The binder covers a patch of the target where a strand runs into a proline-glycine turn, beside a short helical stretch and neighbouring loops. The surface mixes aromatic rings with small polar side chains. The target is a CENP-V/GFA domain-containing protein from Gammaproteobacteria, possibly just one domain of it, and the binder is a helical miniprotein of 80 residues. All structures and binding effects here are computed, not measured, and may be mistaken.

Target sequence: MLSGSCLCGAVSYEIDAPIESASHCHCSQCRKAHGAAFATYGKVRREAFRYVAGADAVAEYHSSPGVTRTFCRHCGSNLQWLGGNEDPTYTSIALGTLDSPLPSVAQRHIYVGSKADWYVIADDLPQEHQY

Starting binder: GLSQKELMRKLYRAYNADKDPEKALKYVEMALEELEKNGFDFSLKDQFDPYLNPKKEEEYDEEFKKFLEAWKEEIEKELQ

A model of the two together, with the target as the first chain:
Amino acid sequence: MLSGSCLCGAVSYEIDAPIESASHCHCSQCRKAHGAAFATYGKVRREAFRYVAGADAVAEYHSSPGVTRTFCRHCGSNLQWLGGNEDPTYTSIALGTLDSPLPSVAQRHIYVGSKADWYVIADDLPQEHQY
Amino acid sequence: GLSQKELMRKLYRAYNADKDPEKALKYVEMALEELEKNGFDFSLKDQFDPYLNPKKEEEYDEEFKKFLEAWKEEIEKELQ
Repeated sequence: MLSGSCLCGAVSYEIDAPIESASHCHCSQCRKAHGAAFATYGKVRREAFRYVAGADAVAEYHSSPGVTRTFCRHCGSNLQWLGGNEDPTYTSIALGTLDSPLPSVAQRHIYVGSKADWYVIADDLPQEHQY
Repeated sequence: GLSQKELMRKLYRAYNADKDPEKALKYVEMALEELEKNGFDFSLKDQFDPYLNPKKEEEYDEEFKKFLEAWKEEIEKELQ
């Protein structure tokens, strides 16, 4: 059982399955949505993810056709990324909101062709130009 | 007329802020007409990186058209 929450604590969730992989996404939308060099999302079975508090505080932003980004409307913490080319039986969780330990997960950088020019990737993780 | 950048801003506002799919449909249709007339506005490139997979710049018109048509289809379904 994994759990997480937004910055202000109004929204919390539980995950009753492993996080199967994580992506460090350098695309411009992720950089703008998170105000960061990249956004890290963990992939998990949709059926295993549930909000346990504050679901009514979860807001949506439709950033592209078929793509929804959710966030806490009070504090702005990003929570889920839904849609696009992702298999609909999965959801992607903004890993920065995870409260549980996650000692090992397969990771990669994606959309590195859009990487911020002020950031240098210094790890040896796989890098994808696209996704 | 309105620039492609202004049309995209109006589309996003109509859809996400105003929750007005009829207005959003108007702007996506105007954006498609503007694209056909003038081609992709490269000032928008950074905003649409995930969908404009930049193999070659000559492909941007076609890819942005697909993006706008997908949005139009979603909005039309909401209105039915």

Each mutant is made from the best design so far, called the parent, and compared with it. Replacements are always in the binder.

Problem: In the first helix, what is the effect of changing tyrosine 12 to lysine?

Solution: The mutant is predicted to bind worse. In the parent, Tyr12 rests against the target's Ser63 and hydrogen-bonds to its backbone. The mutant cannot be placed reliably on the target, so its contacts are unknown, but a flexible, charged lysine is probably a poor substitute for a rigid ring with a polar tip.

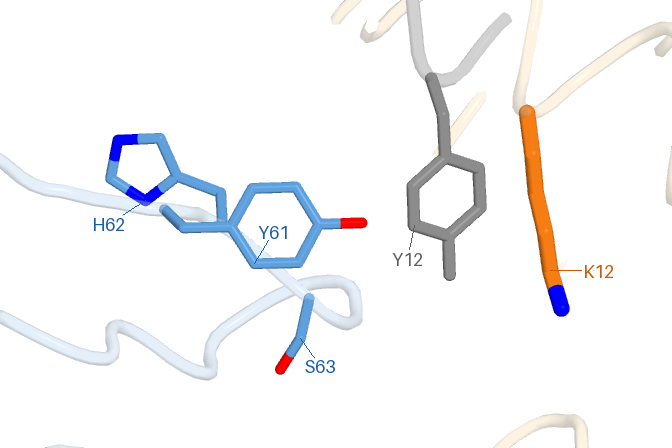
Tyrosine 12 to lysine beside the target's Tyr61, His62 and Ser63, with the old side chain gray, the new one orange and target residues blue. Throughout, dashed lines are the polar contacts of just the one model drawn; the text follows the consensus of the predictions, so the two can differ.

Problem: One turn along that helix, how does asparagine 16 to serine fare?

Solution: The predicted effect is negative. Asn16 lies against the target's Tyr61 and His62 and forms a hydrogen bond with the His62 backbone. The mutant's position is uncertain. Serine can also hydrogen-bond, but it may be too short to reach the strand.

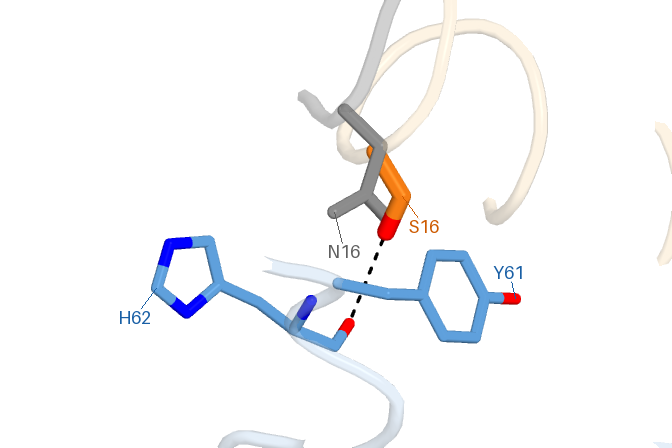
Asparagine 16 to serine, with the target's Tyr61 and His62.

Problem: What follows from alanine 70 to lysine, in the fourth helix?

Solution: This mutant is expected to be a weaker binder. The methyl group of Ala70 touches the target's Pro65. No dependable arrangement emerges with lysine, whose length and charge plausibly suit a close, nonpolar contact badly.

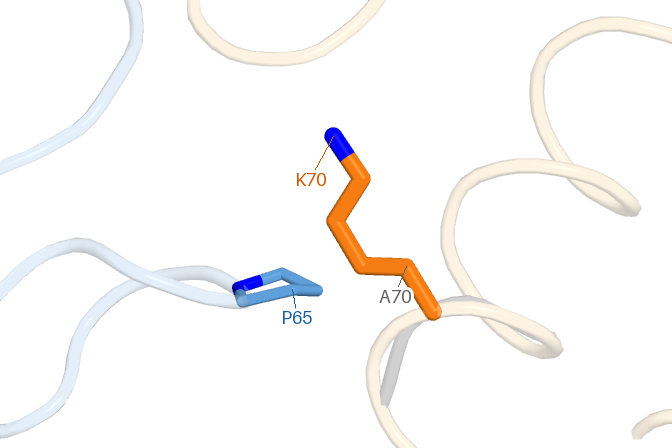
Alanine 70 to lysine near the target's Pro65, with the mutant overlaid on the parent's pose.

Problem: Next door, what does tryptophan 71 to phenylalanine do?

Solution: It gives a poorer predicted binder. Trp71 covers the target's Ser64 and Pro65, and aromatic faces often pair well with proline rings. Phenylalanine is aromatic too, yet the modelled complex is unreliable, which suggests that the breadth of the indole matters.

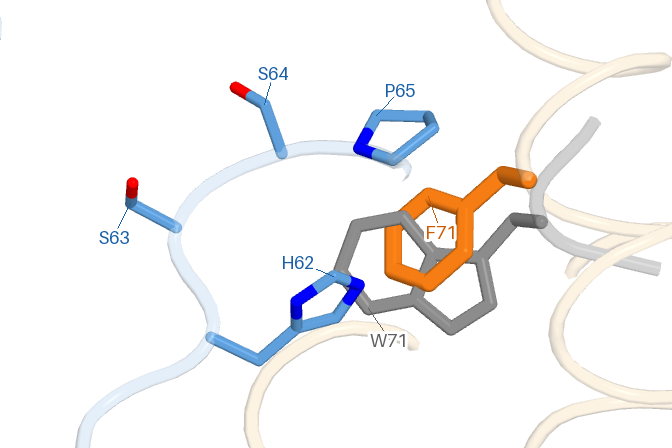
Tryptophan 71 to phenylalanine, with the target's His62, Ser63, Ser64 and Pro65.

Problem: What happens when the fourth helix takes both phenylalanine 67 to histidine and alanine 70 to phenylalanine?

Solution: The double mutant is predicted to bind worse. Phe67 contacts the target's Ser64 and Pro65, while Ala70 also meets Pro65. Histidine makes this cluster more polar, and phenylalanine at 70 may crowd it. With no trustworthy placement and neither replacement tested alone, the blame cannot be divided.

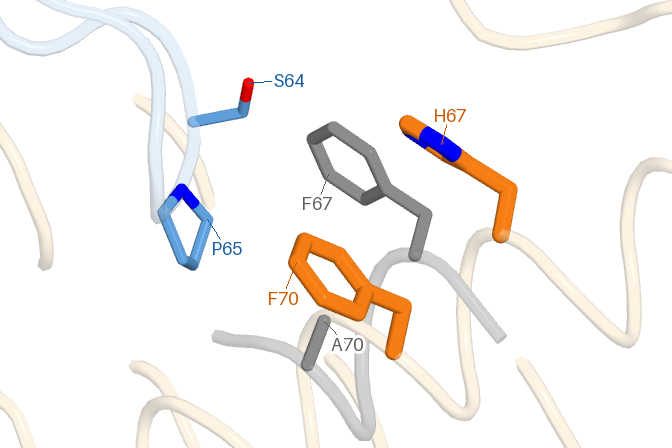
Phenylalanine 67 to histidine and alanine 70 to phenylalanine, with the target's Ser64 and Pro65.

Problem: Back in the first helix, how does tyrosine 15 to glutamine compare with the parent?

Solution: Its predicted effect is negative. Tyr15 leans on the target's His62, one ring against another. How the mutant sits is unresolved, but glutamine offers a smaller flat surface and more flexibility, so it probably covers the histidine less well.

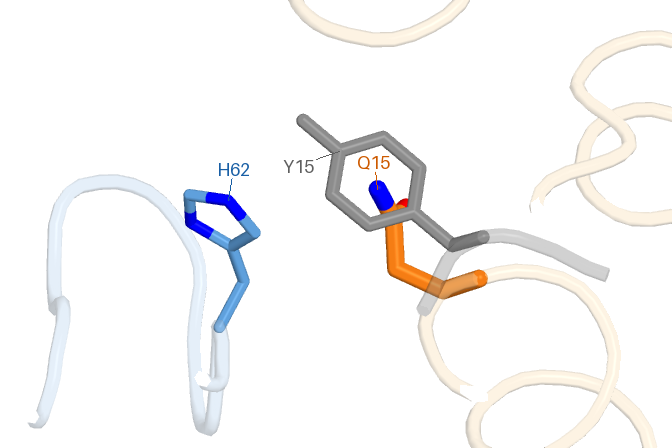
Tyrosine 15 to glutamine, with the target's His62.

Problem: And what about tyrosine 15 to serine?

Solution: This too is expected to be a weaker binder. Serine has a hydroxyl but no ring to lay against the target's His62, and the binding geometry is again uncertain. Both results point to the ring as the useful part of Tyr15.

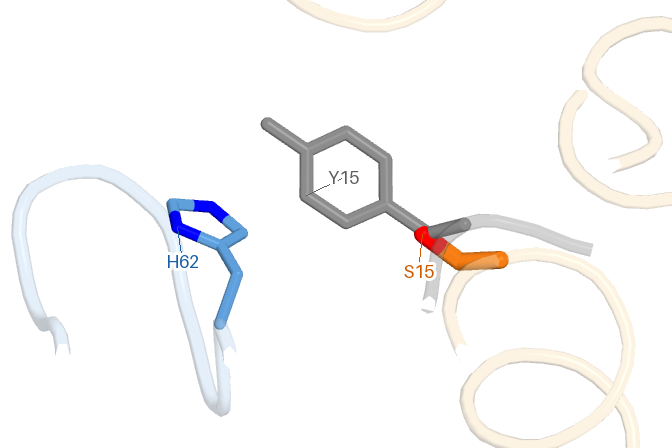
Tyrosine 15 to serine, with the target's His62.

Problem: In the loop after the third helix, what comes of proline 54 to tyrosine?

Solution: The mutant is predicted to bind better and becomes the parent. Tyr54, like the proline, only grazes the target's Gln130, so its own contacts do not explain the result. Elsewhere, the binder's Asp49 now packs against the target's Cys27 and Ser28 and hydrogen-bonds to the Ser28 backbone. Meanwhile the binder's Phe67 leaves Ser64, and its Glu74 loses a hydrogen bond to the Gly66 backbone. Removing proline's constraint may let the loop settle differently.

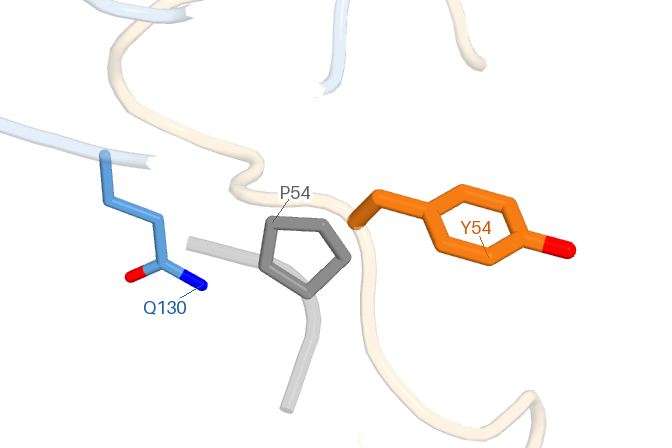
Proline 54 to tyrosine, with the target's Gln130.

Problem: With Tyr54 in place, what is the effect of phenylalanine 67 to methionine?

Solution: The result is a poorer predicted binder. The parent's Phe67 lies against the target's Pro65, whereas the mutant has no well-defined placement. Methionine is also nonpolar but more flexible, and with these neighbours it may fill the space less well.

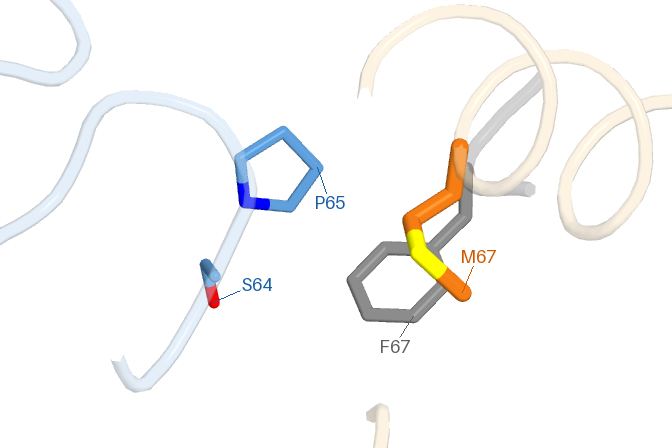
Phenylalanine 67 to methionine, with the target's Ser64 and Pro65.

Problem: How does the binder respond to aspartate 49 to alanine, in the loop, together with glutamate 74 to alanine, in the fourth helix?

Solution: It is expected to be a much weaker binder. Asp49 touches the target's Cys27 and Ser28 and hydrogen-bonds to the Ser28 backbone and to Ser114, while its own backbone bonds to Gln29. Glu74 rests on the target's Pro65 and Gly66. Shortening both side chains removes material from separate parts of the interface, and no credible complex results. Either replacement, or both, could be responsible.

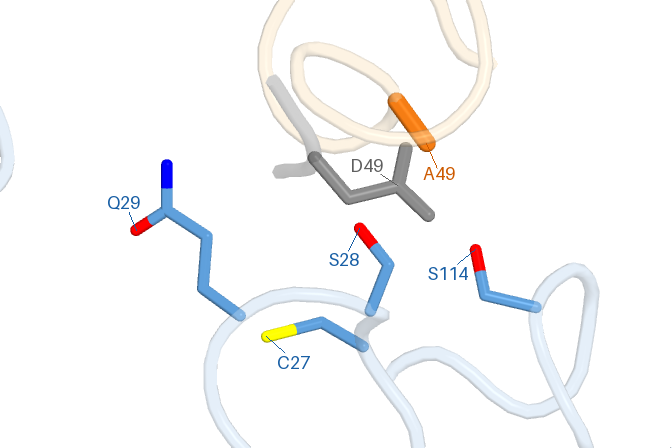
Aspartate 49 to alanine, with the target's Cys27, Ser28, Gln29 and Ser114.

Problem: What does aspartate 49 to glutamate do by itself?

Solution: The predicted effect is negative. Glutamate keeps the charge but carries it one methylene farther out, perhaps beyond the spot where aspartate bonds to the target's Ser28 and Ser114. Its actual contacts cannot be read with confidence. Charge alone is evidently not enough.

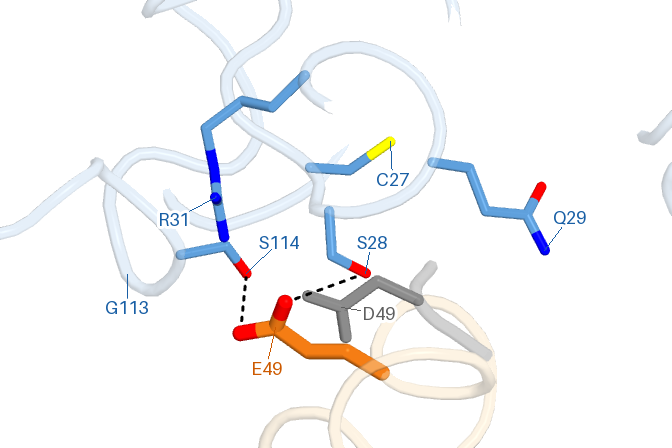
Aspartate 49 to glutamate, with the target's Cys27, Ser28, Gln29, Arg31, Gly113 and Ser114.

Problem: What is the outcome of pairing asparagine 16 to proline with glutamate 74 to isoleucine?

Solution: This mutant is predicted to bind far worse, and its placement is doubtful. Proline lacks the amide with which Asn16 bonds to the target's His62 backbone, and it tends to disrupt helices. Isoleucine alters the contact with the target's Pro65 and Gly66. The earlier serine result makes position 16 a suspect, but the two effects are not separated.

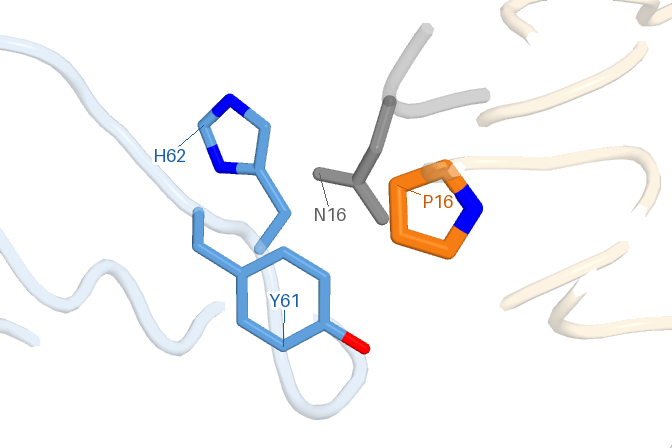
Asparagine 16 to proline, with the target's Tyr61 and His62.

Problem: How does phenylalanine 67 to methionine fare alongside glutamate 74 to valine?

Solution: The pair yields a better predicted binder, and both replacements are carried forward. Met67 and Val74 each pack against the target's Pro65, though position 74 no longer reaches Gly66. The binder's Pro50 also trades contact with the target's Tyr111 for Gln29. Since Met67 alone was unfavourable in the same parent, adding Val74 makes the difference. A compact nonpolar group probably suits the proline ring better than a carboxylate does. Whether valine would help without Met67 is untested.

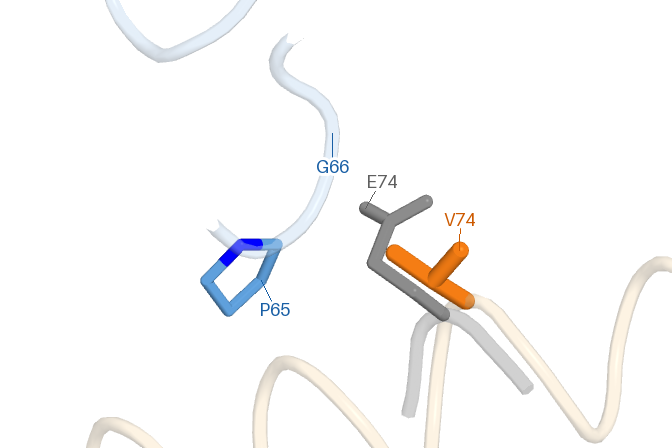
Glutamate 74 to valine, with the target's Pro65 and Gly66.

Problem: In this new parent, what follows from aspartate 49 to leucine?

Solution: The mutant is expected to be a stronger binder, and it takes over as parent. Asp49 touched the target's Cys27 and hydrogen-bonded to Ser28 and Ser114, yet Leu49 makes no lasting target contact. Its neighbours in the binder step in: Asp46 packs against Ser28, Tyr51 against Cys27, and the Pro50 backbone bonds to Ser114. Tyr51 gives up the target's Pro65, and Tyr54 stops packing on Gln130. Leucine may favour a different seating of the loop, one that glutamate and alanine did not deliver, although those were tried in an earlier parent.

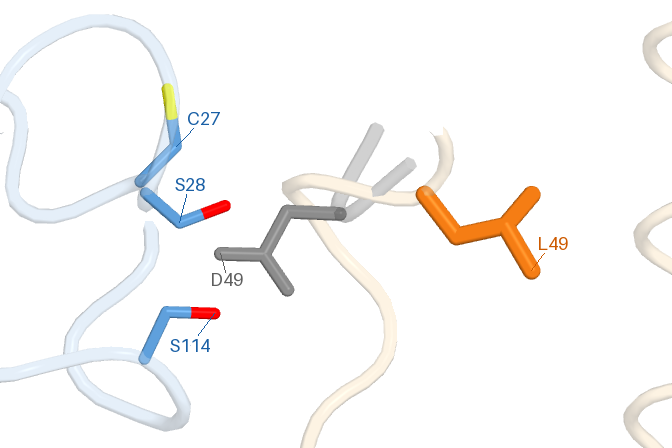
Aspartate 49 to leucine, with the target's Cys27, Ser28 and Ser114.

Problem: What happens with asparagine 53 to leucine, in the loop, plus tryptophan 71 to leucine?

Solution: The predicted effect is strongly negative, with no reliable fit to the target. The parent's Asn53 lies against the target's Gly113 and Ser114, and Trp71 spans His62, Ser64 and Pro65. Leucine cannot match the indole's area, which agrees with the phenylalanine result, but the replacement at 53 may contribute as well.

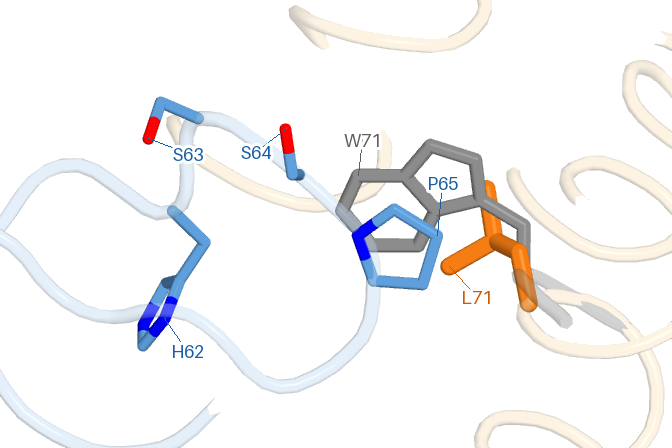
Tryptophan 71 to leucine near the target's His62, Ser63, Ser64 and Pro65, with the mutant overlaid on the parent's pose.

Problem: What is the effect of tyrosine 54 to proline, which restores the starting residue?

Solution: The mutant is predicted to bind better, and the replacement is kept. Tyr54 had a hydrogen bond to the target's Gln130, whereas Pro54 holds no persistent contact, and the binder's Asn53 loses its packing on Ser114. These losses do not account for the gain. Perhaps proline stiffens a loop shape that suits Leu49, while tyrosine suited the earlier loop with Asp49.

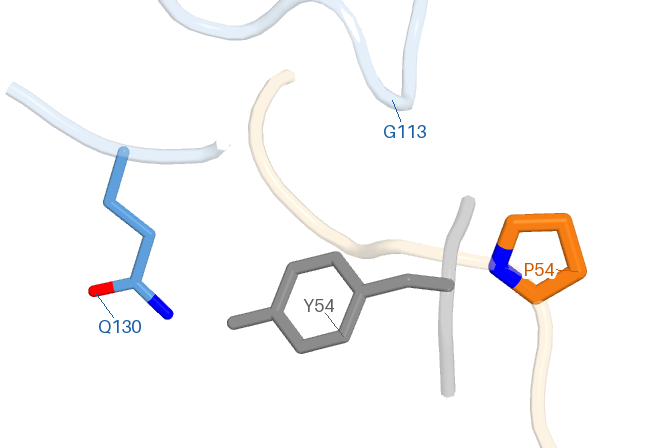
Tyrosine 54 to proline, with the target's Gly113 and Gln130.

This last mutant is the best overall. It is a far better predicted binder than the start, with a confidently modelled interface, and differs only by Leu49, Met67 and Val74.

Final binder: GLSQKELMRKLYRAYNADKDPEKALKYVEMALEELEKNGFDFSLKDQFLPYLNPKKEEEYDEEFKKMLEAWKEVIEKELQ

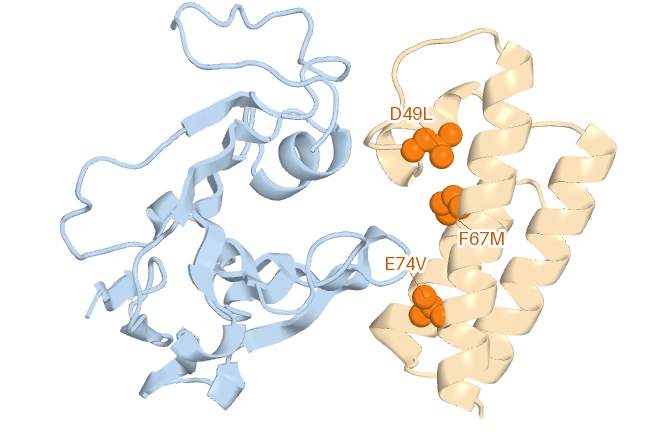
The final complex, with the target pale blue, the binder pale orange and side chains that differ from the start as orange spheres.

Along the target's strand from Tyr61 to Ser63, the predictions favour aromatic rings at binder positions 12 and 15 and an asparagine at 16, with Tyr12 and Asn16 hydrogen-bonding to the target's backbone. Lysine at 12, glutamine or serine at 15, and serine at 16 are best avoided.

Around the target's Pro65, they favour a nonpolar cluster: a broad tryptophan at 71, a small alanine at 70, and methionine at 67 when accompanied by valine at 74. Shrinking the ring at 71 or putting a long, charged side chain at 70 counts against a design.

Near the target's Cys27, Ser28 and Gln29, the preferred model uses backbone hydrogen bonds from binder residues 46, 47 and 50, with Pro50 also bonding to Ser114 and Tyr51 packing against Cys27 and Tyr111. Leucine at 49 and proline at 54 are favoured together, probably for the shape they give the loop, since neither steadily touches the target. Glutamate at 49 is disfavoured, and replacements in this loop are best judged together with their neighbours.